# Substitutions in a nanobody against a bacterial cyclic nucleotide-binding domain-containing protein

The target is a bacterial cyclic nucleotide-binding domain-containing protein: MSELARIETVVFLQSVDVFSYCKAEEVLRIAAIAQERSVAAGEKIYSANEPAEAMFCVVRGSVKVEPGNGETKIVGPLATFGGVDILRSRLRTTSATAETDTLLLAIESDDLFDLLSNNIEIVKALFRHLIERFQHE

The starting nanobody, numbered sequentially rather than by an antibody scheme, is: EVQLLESGGGLVQPGGSLRLSCAASGRTIRGSILAWFRQAPGKERELVSEIDILGYTTYADSVKGRFTISRDNSKNTLYLQMNSLKPEDTAVYYCNAKLVRYYETYDYWGQGTLVTVSS

This is the structural model for those sequences.
């Protein structure tokens, strides 16, 4: 059962950090490939060494992301996780578990790459975000 | 950066009402999770109510049915309507905005507005 209307998904994605340089029409295209996923508290979203097949945005709730040798992070609303794995490698480098009952938007890697291959302006917006983030570190 | 300025506090008798406002400047609140917190003398700051970017609201049990949080993104303003006020609601009320930027969560706070509920 869908908790979000399509317009609510677009409004939400406009506020997601990684998409902050996308124009409204580009966010509409991202919203078109996003799928809701409800996850119960304690439920595993993915495990290290599994194939990385999606990235996720947190709509409500919280997710614990555990790197193998790194610091555990808690990811909350408006943040994304799991995107690095689908861009760098095909295997998860972390495990992700819902801390609370959590509503996610999932974007499957194949859908994302199809979208990017046909929409250079989205690619440019994502690169701008990465560049600006790097300059702040 | 975002700056938050609360207003609307004051002295009110038990059973009365007040409406708090939080005007934001420097950045739009459209993409922010907004909240009201309060702190009574000698106590820890506590969450009163929260509203997300889609309008989903939560309330502390002590204020449910009496307080209503709302946001007006076009006026860059957060509101708290407080009805049926009790002496226990006496506190400094703080506006809070959470933003996510470059994979970090930032909390911004106002300076607070005093609400006093007494006979």
């Amino acid at each position: 059962m869908s908790e979000l209307a399509r317009i609510e998904t677009v409004v939400f994605l406009q506020s997601v950090d990684v998409f902050s340089y996308c124009k409204a029409e580009e966010v509409l295209r991202i919203a078109a490939i996003a799928q809701e996923r409800s996850v119960a508290a304690g439920e595993k979203i993915y495990s290290a060494n599994e194939p990385a097949e999606a990235m996720f945005c947190v709509v409500r709730g919280s997710v614990k992301v555990e790197p193998g040798n790194g610091e555990t992070k808690i990811v909350g609303p408006l943040a994304t996780f799991g995107g690095v794995d689908i861009l760098r490698s095909r295997l998860r480098t972390t495990s992700a578990t819902a801390e609370t009952d959590t509503l996610l938007l999932a974007i499957e890697s194949d859908d994302l790459f199809d979208l990017l291959s046909n929409n250079i302006e989205i690619v440019k917006a994502l690169f701008r975000h990465l560049i600006e983030r790097f300059q702040h570190e | 950066e975002v700056q938050l300025l609360e207003s609307g506090g004051g002295l009110v008798q038990p059973g009365g009402s007040l409406r708090l406002s939080c005007a934001a400047s420097g950045r739009t609140i459209r993409g922010s999770i907004l909240a009201w917190f309060r702190q009574a003398p000698g106590k820890e700051r506590e969450l009163v109510s929260e509203i997300d970017i889609l309008g989903y609201t939560t309330y502390a049990d002590s204020v449910k049915g009496r307080f209503t949080i709302s946001r007006d993104n076009s006026k860059n303003t957060l509101y708290l309507q407080m009805n049926s006020l009790k002496p226990e609601d006496t506190a400094v009320y703080y506006c809070n905005a959470k933003l996510v930027r470059y994979y970090e969560t930032y909390d911004y706070w106002g300076q607070g507005t005093l609400v006093t509920v007494s006979s």

All structures and outcomes here come from computed predictions, and none has been measured.

1. Binder Val100, in CDR3, rests against target Leu78 and Ala79. What is the expected affinity change for the Val100→Tyr variant? A large decrease. No reliable binding arrangement emerges, so there are no new contacts to inspect, but the ring is probably too bulky for the space that valine fills. The starting design remains the parent sequence.

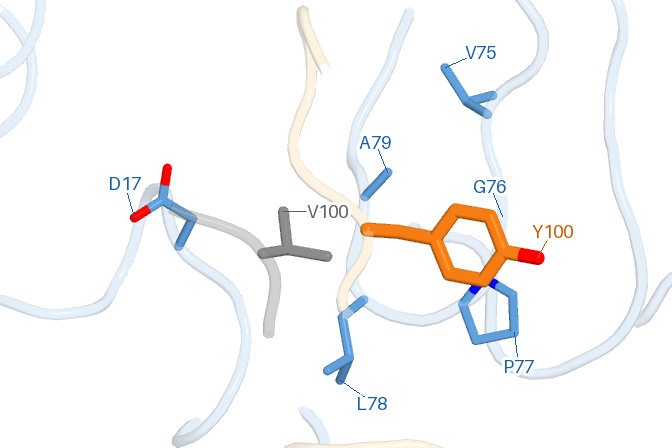
Val100→Tyr beside target Asp17, Pro77, Leu78 and Ala79, with the old side chain gray, the new one orange and target residues blue. Dashes in these pictures mark polar contacts in a single prediction; the description keeps to bonds found in a majority of the models.

2. In CDR2, binder Ile53 lies against target Phe12 and Leu78. Is predicted binding diminished in the Ile53→Val variant? No; it is greatly enhanced. Valine keeps both partners and adds target Ser15, while binder Leu54 gains contact with target Phe12, and binder Val100 with target Asp17. Removing a single carbon may let the loops settle closer while preserving the hydrophobic contact. This variant becomes the parent sequence.

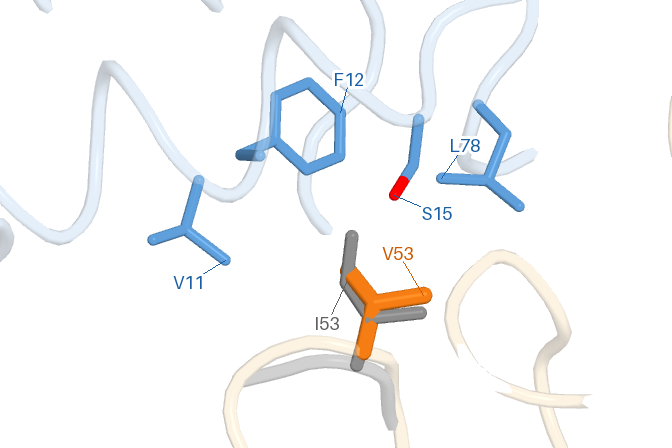
Ile53→Val with target Val11, Phe12, Ser15 and Leu78.

3. Binder Ser32, in CDR1, makes no lasting contact with the target. Suppose Ser32→Phe were present. Would the nanobody be predicted to become a poorer binder? Yes, a much poorer one. The variant cannot be placed on the target with any certainty. Direct contacts do not explain this, though a large ring might crowd the binder's own loops out of shape. Ser32 stays.

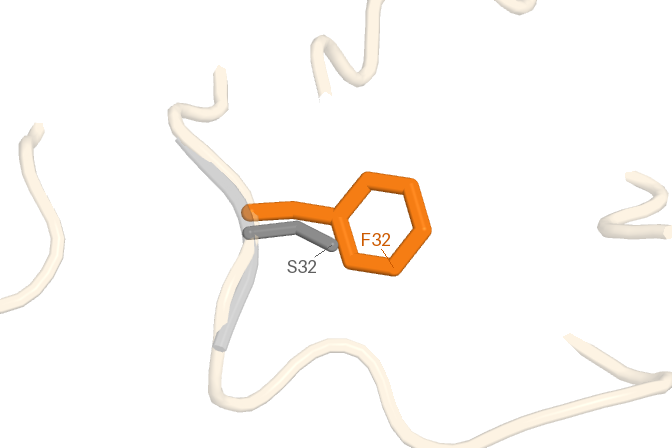
Ser32→Phe, with no target residue near enough to be drawn.

4. Binder Arg101, in CDR3, only grazes target Asp17 and Ser20. True or false: the Arg101→Met variant is predicted to bind less tightly than the parent sequence? True, so arginine is kept. Methionine retains just a faint contact with target Asp17. It has neither arginine's positive charge nor its hydrogen-bond donors, which plausibly matter beside this acidic, polar loop.

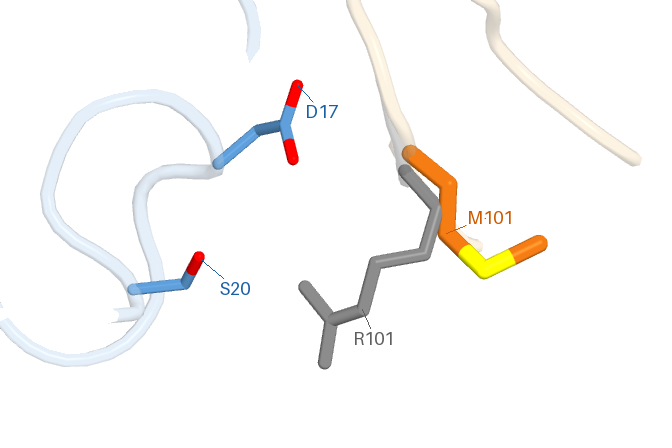
Arg101→Met with target Asp17 and Ser20.

5. In CDR1, binder Arg30 brushes target Ser15. Is the Arg30→Lys variant expected to hold onto the target as well as before? Yes, about as well. Lysine finds no consistent partner on the target, suggesting that the light touch on Ser15 contributes little. With nothing gained, the parent sequence keeps Arg30.

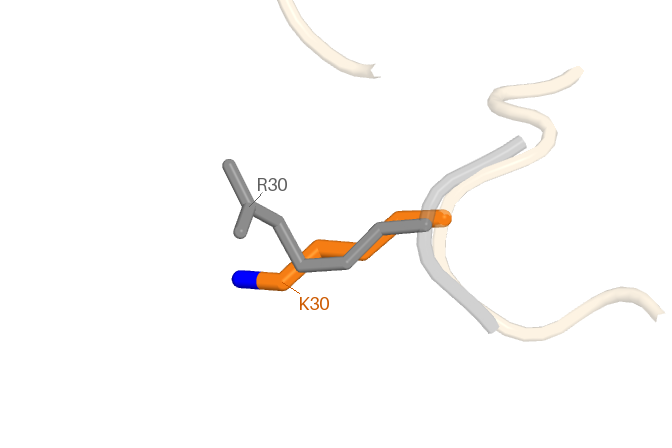
Arg30→Lys, with no target residue within drawing range.

6. Binder Tyr106, in CDR3, forms a hydrogen bond with target His136. Is Tyr106→Asp likely to harm binding? Yes, it is predicted to be harmful. The shorter aspartate has no sustained target contact. Binder Val100 also loses target Asp17, and binder Tyr102 loses its hydrogen bond to target Tyr21 and its contact with target Glu132. Tyr106 therefore seems to brace the rest of the loop, and it is retained.

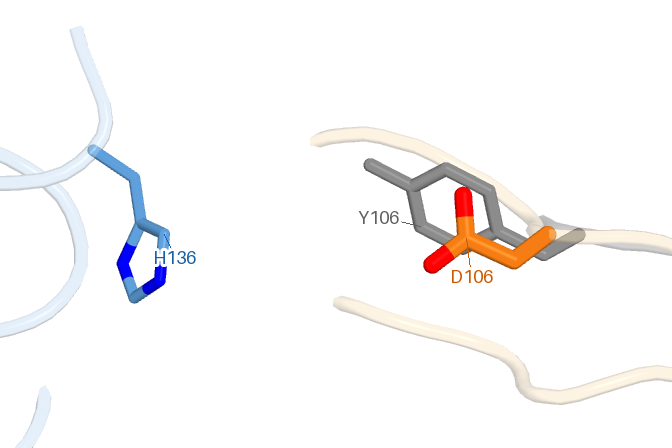
Tyr106→Asp with target His136.

7. Binder Leu54, in CDR2, sits against Glu8, Val11 and Phe12 on a target helix. What is the expected affinity change for the Leu54→Val variant? An increase. Valine touches the same residues, so the contacts alone do not explain the gain. Its compact, less flexible side chain may fit the helix surface with less strain. Val54 joins Val53 in the parent sequence.

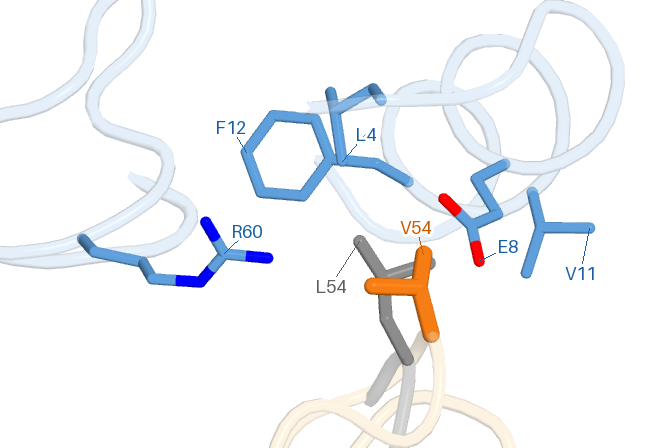
Leu54→Val with target Leu4, Glu8, Val11, Phe12 and Arg60.

8. Binder Val53 nestles among target Phe12, Ser15 and Leu78. Is modelled binding diminished in the Val53→Asn variant? Yes, it is diminished. Asparagine still meets Phe12 and forms a hydrogen bond with Ser15, but loses Leu78. The new bond probably cannot repay the lost hydrophobic contact and the cost of stripping water from an amide. Val53 stays.

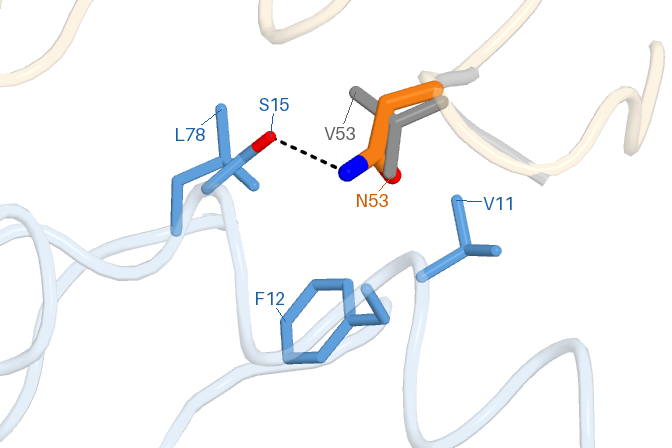
Val53→Asn with target Val11, Phe12, Ser15 and Leu78.

9. In the current parent sequence, binder Arg101 forms a hydrogen bond with target Tyr21. Suppose Arg101→Thr were present. Would a poorer binder be expected? Yes, a poorer one. Threonine only skims target Asp17, and the bond to Tyr21 disappears. Binder Val100 loses target Asp17, while binder Tyr102 loses target Tyr21 and Glu132. Together with the methionine result, this suggests that a long, positively charged side chain helps position CDR3. Arg101 is kept.

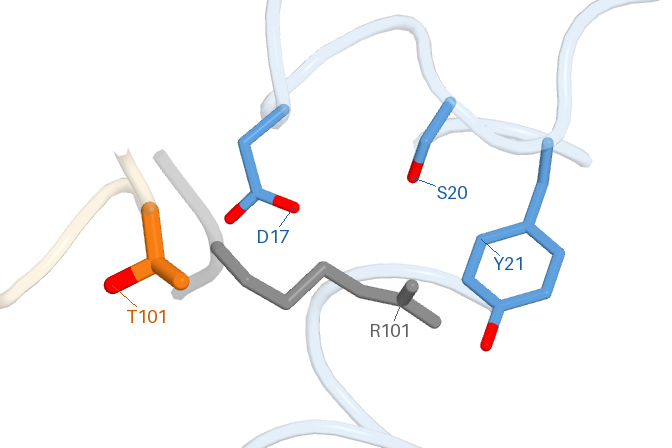
Arg101→Thr with target Asp17, Ser20 and Tyr21.

10. Binder Tyr103, in CDR3, makes a backbone hydrogen bond to target Asp17 and leans on target His129 and Arg133. True or false: the Tyr103→Asp variant is predicted to bind less tightly than the parent sequence? False; it is predicted to bind more tightly. Aspartate gives up His129 but keeps the backbone bond and the contact with Arg133, with which it now forms a salt bridge. Pairing with that positive charge appears to be worth more than the aromatic contact. Asp103 is carried forward.

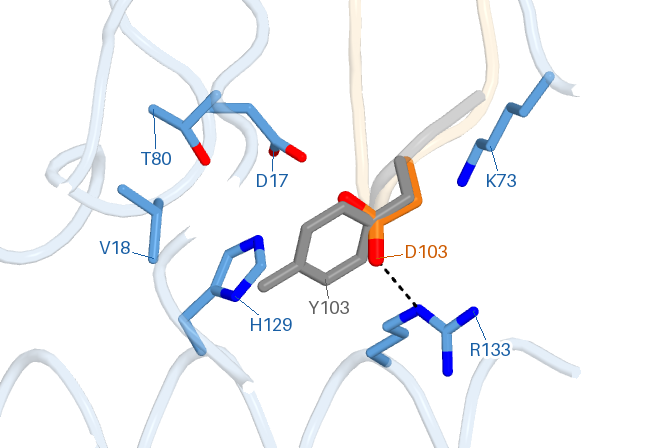
Tyr103→Asp with target residues including Asp17, Lys73, His129 and Arg133.

11. Binder Val100 now contacts target Asp17 and Leu78. In this updated parent sequence, is the Val100→Tyr variant expected to hold onto the target as well as before? No, it holds on far less well in the prediction. Once again, no dependable complex emerges. The substitutions adopted elsewhere have apparently made no room for a ring here, and Val100 remains.

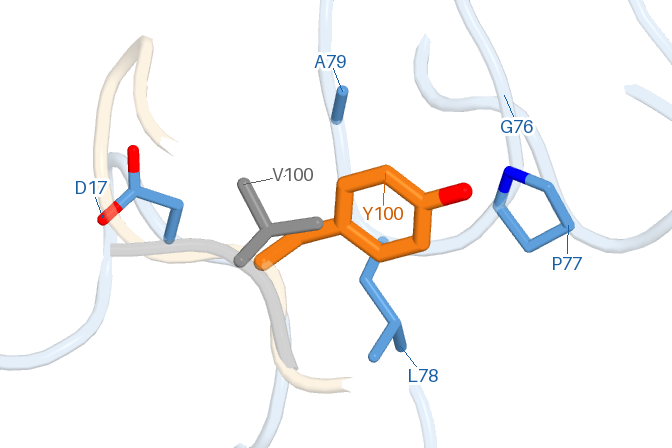
Val100→Tyr laid onto the earlier design's pose, with target Asp17, Gly76, Pro77, Leu78 and Ala79.

12. In CDR1, binder Ile33 presses against target Pro77 and Leu78. Is Ile33→Thr likely to harm binding? Yes, computed binding is weaker. Threonine makes only glancing contact with both residues. Binder Asp103 gains a backbone hydrogen bond to target Lys73, but binder Tyr106 loses its bond to target His136. A smaller, more polar side chain probably covers the nonpolar patch less well, and Ile33 stays.

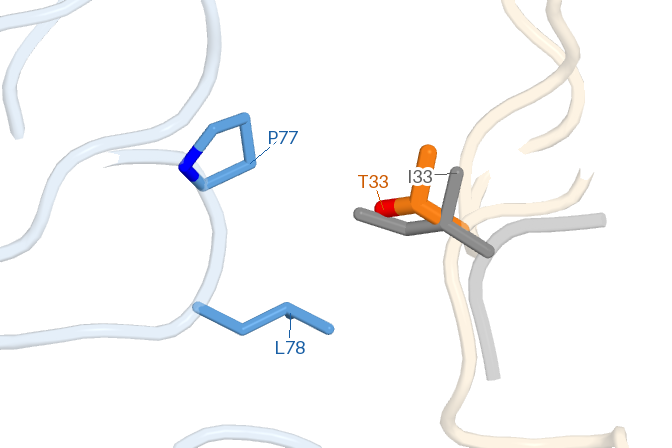
Ile33→Thr with target Pro77 and Leu78.

13. Binder Ile29, also in CDR1, has no persistent target contact. What is the expected affinity change for the Ile29→Asn variant? None to speak of. Asparagine does not engage the target either, which probably explains why a switch from nonpolar to polar is tolerated. The parent sequence is unchanged.

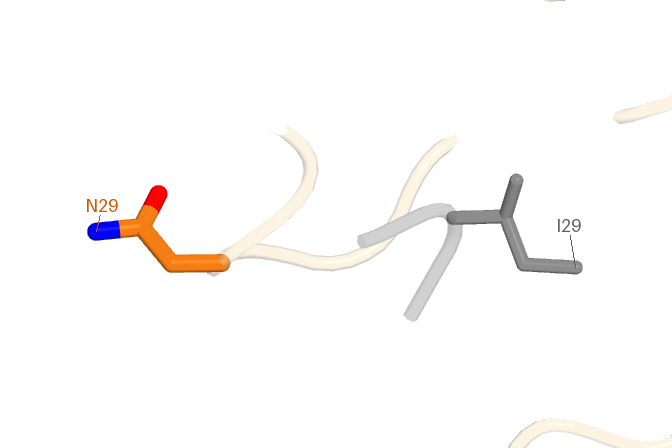
Ile29→Asn, with the old binder laid onto the new pose and no target residue close enough to show.

14. Binder Tyr102, in CDR3, makes a backbone hydrogen bond to target Asp17 and a hydrogen bond to target Tyr21. It also lies along target His129, Glu132, Arg133 and His136. Is predicted binding diminished in the Tyr102→Pro variant? Yes, severely. No trustworthy bound structure is obtained. Proline lacks the aromatic ring, the hydroxyl and the backbone NH, and it constrains the loop, so several interactions probably fail together. Tyr102 is retained.

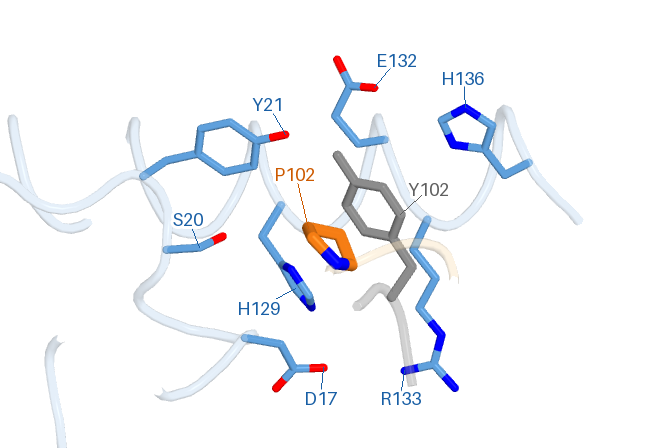
Tyr102→Pro with target Asp17, Ser20, Tyr21, His129, Glu132, Arg133 and His136.

15. In CDR2, binder Tyr56 rests on target Arg60. Suppose Tyr56→Arg were present. Would the nanobody be modelled as a poorer binder? Yes, a poorer one. The arginine touches target Glu3 and Leu4, forms a hydrogen bond with the Glu3 backbone and makes a salt bridge with target Glu8. However, it also brings a positive charge close to target Arg60, whose salt bridge with binder Asp52 is lost. The disruption around Arg60 seems to outweigh the added contacts, and Tyr56 stays.

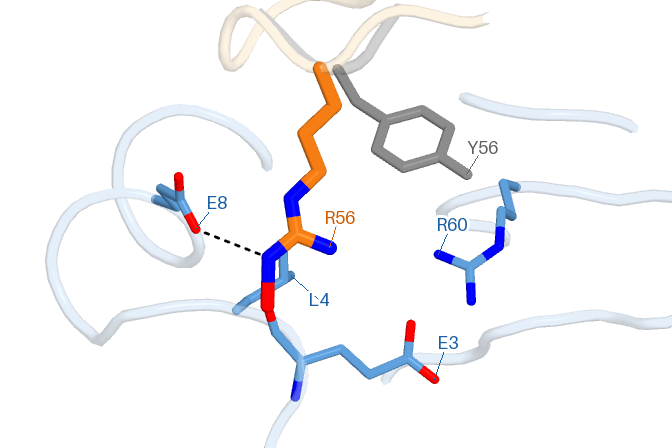
Tyr56→Arg with target Glu3, Leu4, Glu8 and Arg60.

16. Binder Val100 still touches target Asp17 and Leu78. True or false: the Val100→Lys variant is expected to bind less tightly than the parent sequence? True. Lysine keeps Leu78 but loses Asp17, forming no salt bridge despite their opposite charges. As with tyrosine, the likely explanation is that this site suits a compact, nonpolar side chain. Valine is kept.

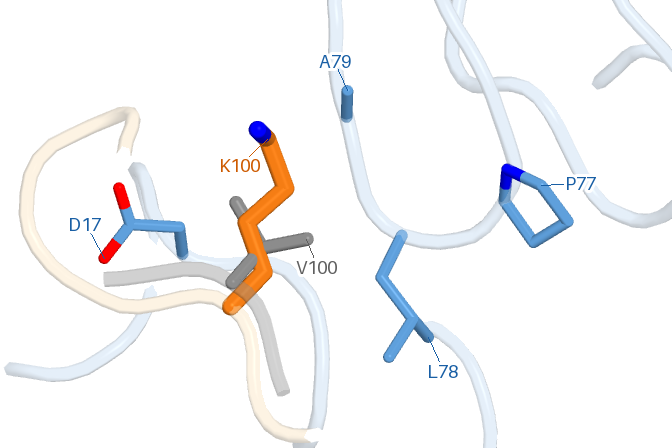
Val100→Lys with target Asp17, Pro77, Leu78 and Ala79.

17. Binder Tyr56 lies against target Arg60, which also pairs with binder Asp52. Is the Tyr56→Gln variant predicted to hold onto the target as well as before? No, far less well. Glutamine scarcely reaches Arg60, and the Asp52 salt bridge is lost again. Since glutamine is neutral, charge repulsion cannot account for both results at this position. More likely, the ring holds Arg60 in place, and the arginine variant's extra contacts partly offset its absence. Tyr56 is retained.

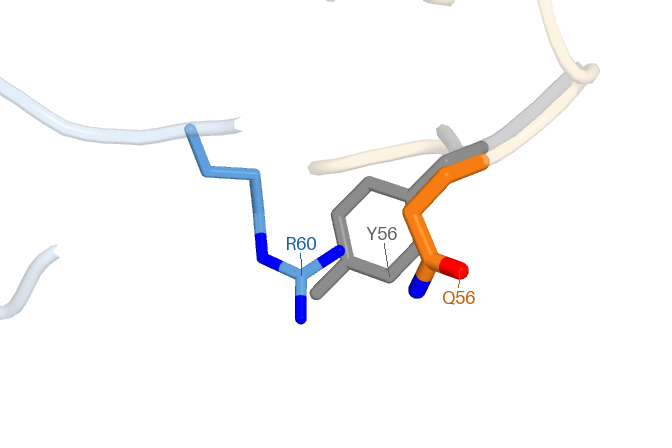
Tyr56→Gln with target Arg60.

The best design overall carries Ile53→Val + Leu54→Val + Tyr103→Asp. Its interface is modelled with confidence, and it is predicted to bind far better than the starting nanobody.

Its sequence is: EVQLLESGGGLVQPGGSLRLSCAASGRTIRGSILAWFRQAPGKERELVSEIDVVGYTTYADSVKGRFTISRDNSKNTLYLQMNSLKPEDTAVYYCNAKLVRYDETYDYWGQGTLVTVSS

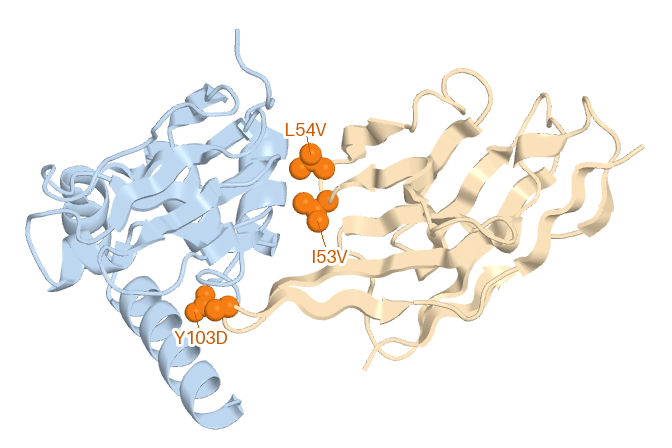
The final complex, with the target pale blue, the binder pale orange and the side chains from Ile53→Val + Leu54→Val + Tyr103→Asp as orange spheres.

Against this target, the predictions favor nonpolar side chains of the appropriate size over the surface formed by target Val11, Phe12, Pro77 and Leu78. Among those tried, that means valine at binder positions 53, 54 and 100 and isoleucine at 33. At target Arg60, they favor the ring of binder Tyr56 alongside the salt bridge from binder Asp52, although position 52 itself is untested.

On the polar side of the site, they favor binder Arg101 and Tyr102 bonding to target Tyr21, with the Tyr102 ring lying along the helix from target His129 to His136. They also favor an acidic binder Asp103 facing target Arg133, binder Tyr106 reaching target His136, and intact backbone bonds from binder positions 102 and 103 to target Asp17.

The predictions argue against bulky rings at binder positions 32 and 100, lysine at 100, proline at 102, and small polar residues at 33 and 53. They also argue against giving up Arg101 or the tyrosines at 56 and 106. The substitutions tried at binder positions 29 and 30 make little difference. An added hydrogen bond or salt bridge is no guarantee of a predicted gain, because the contacts it displaces may be worth more.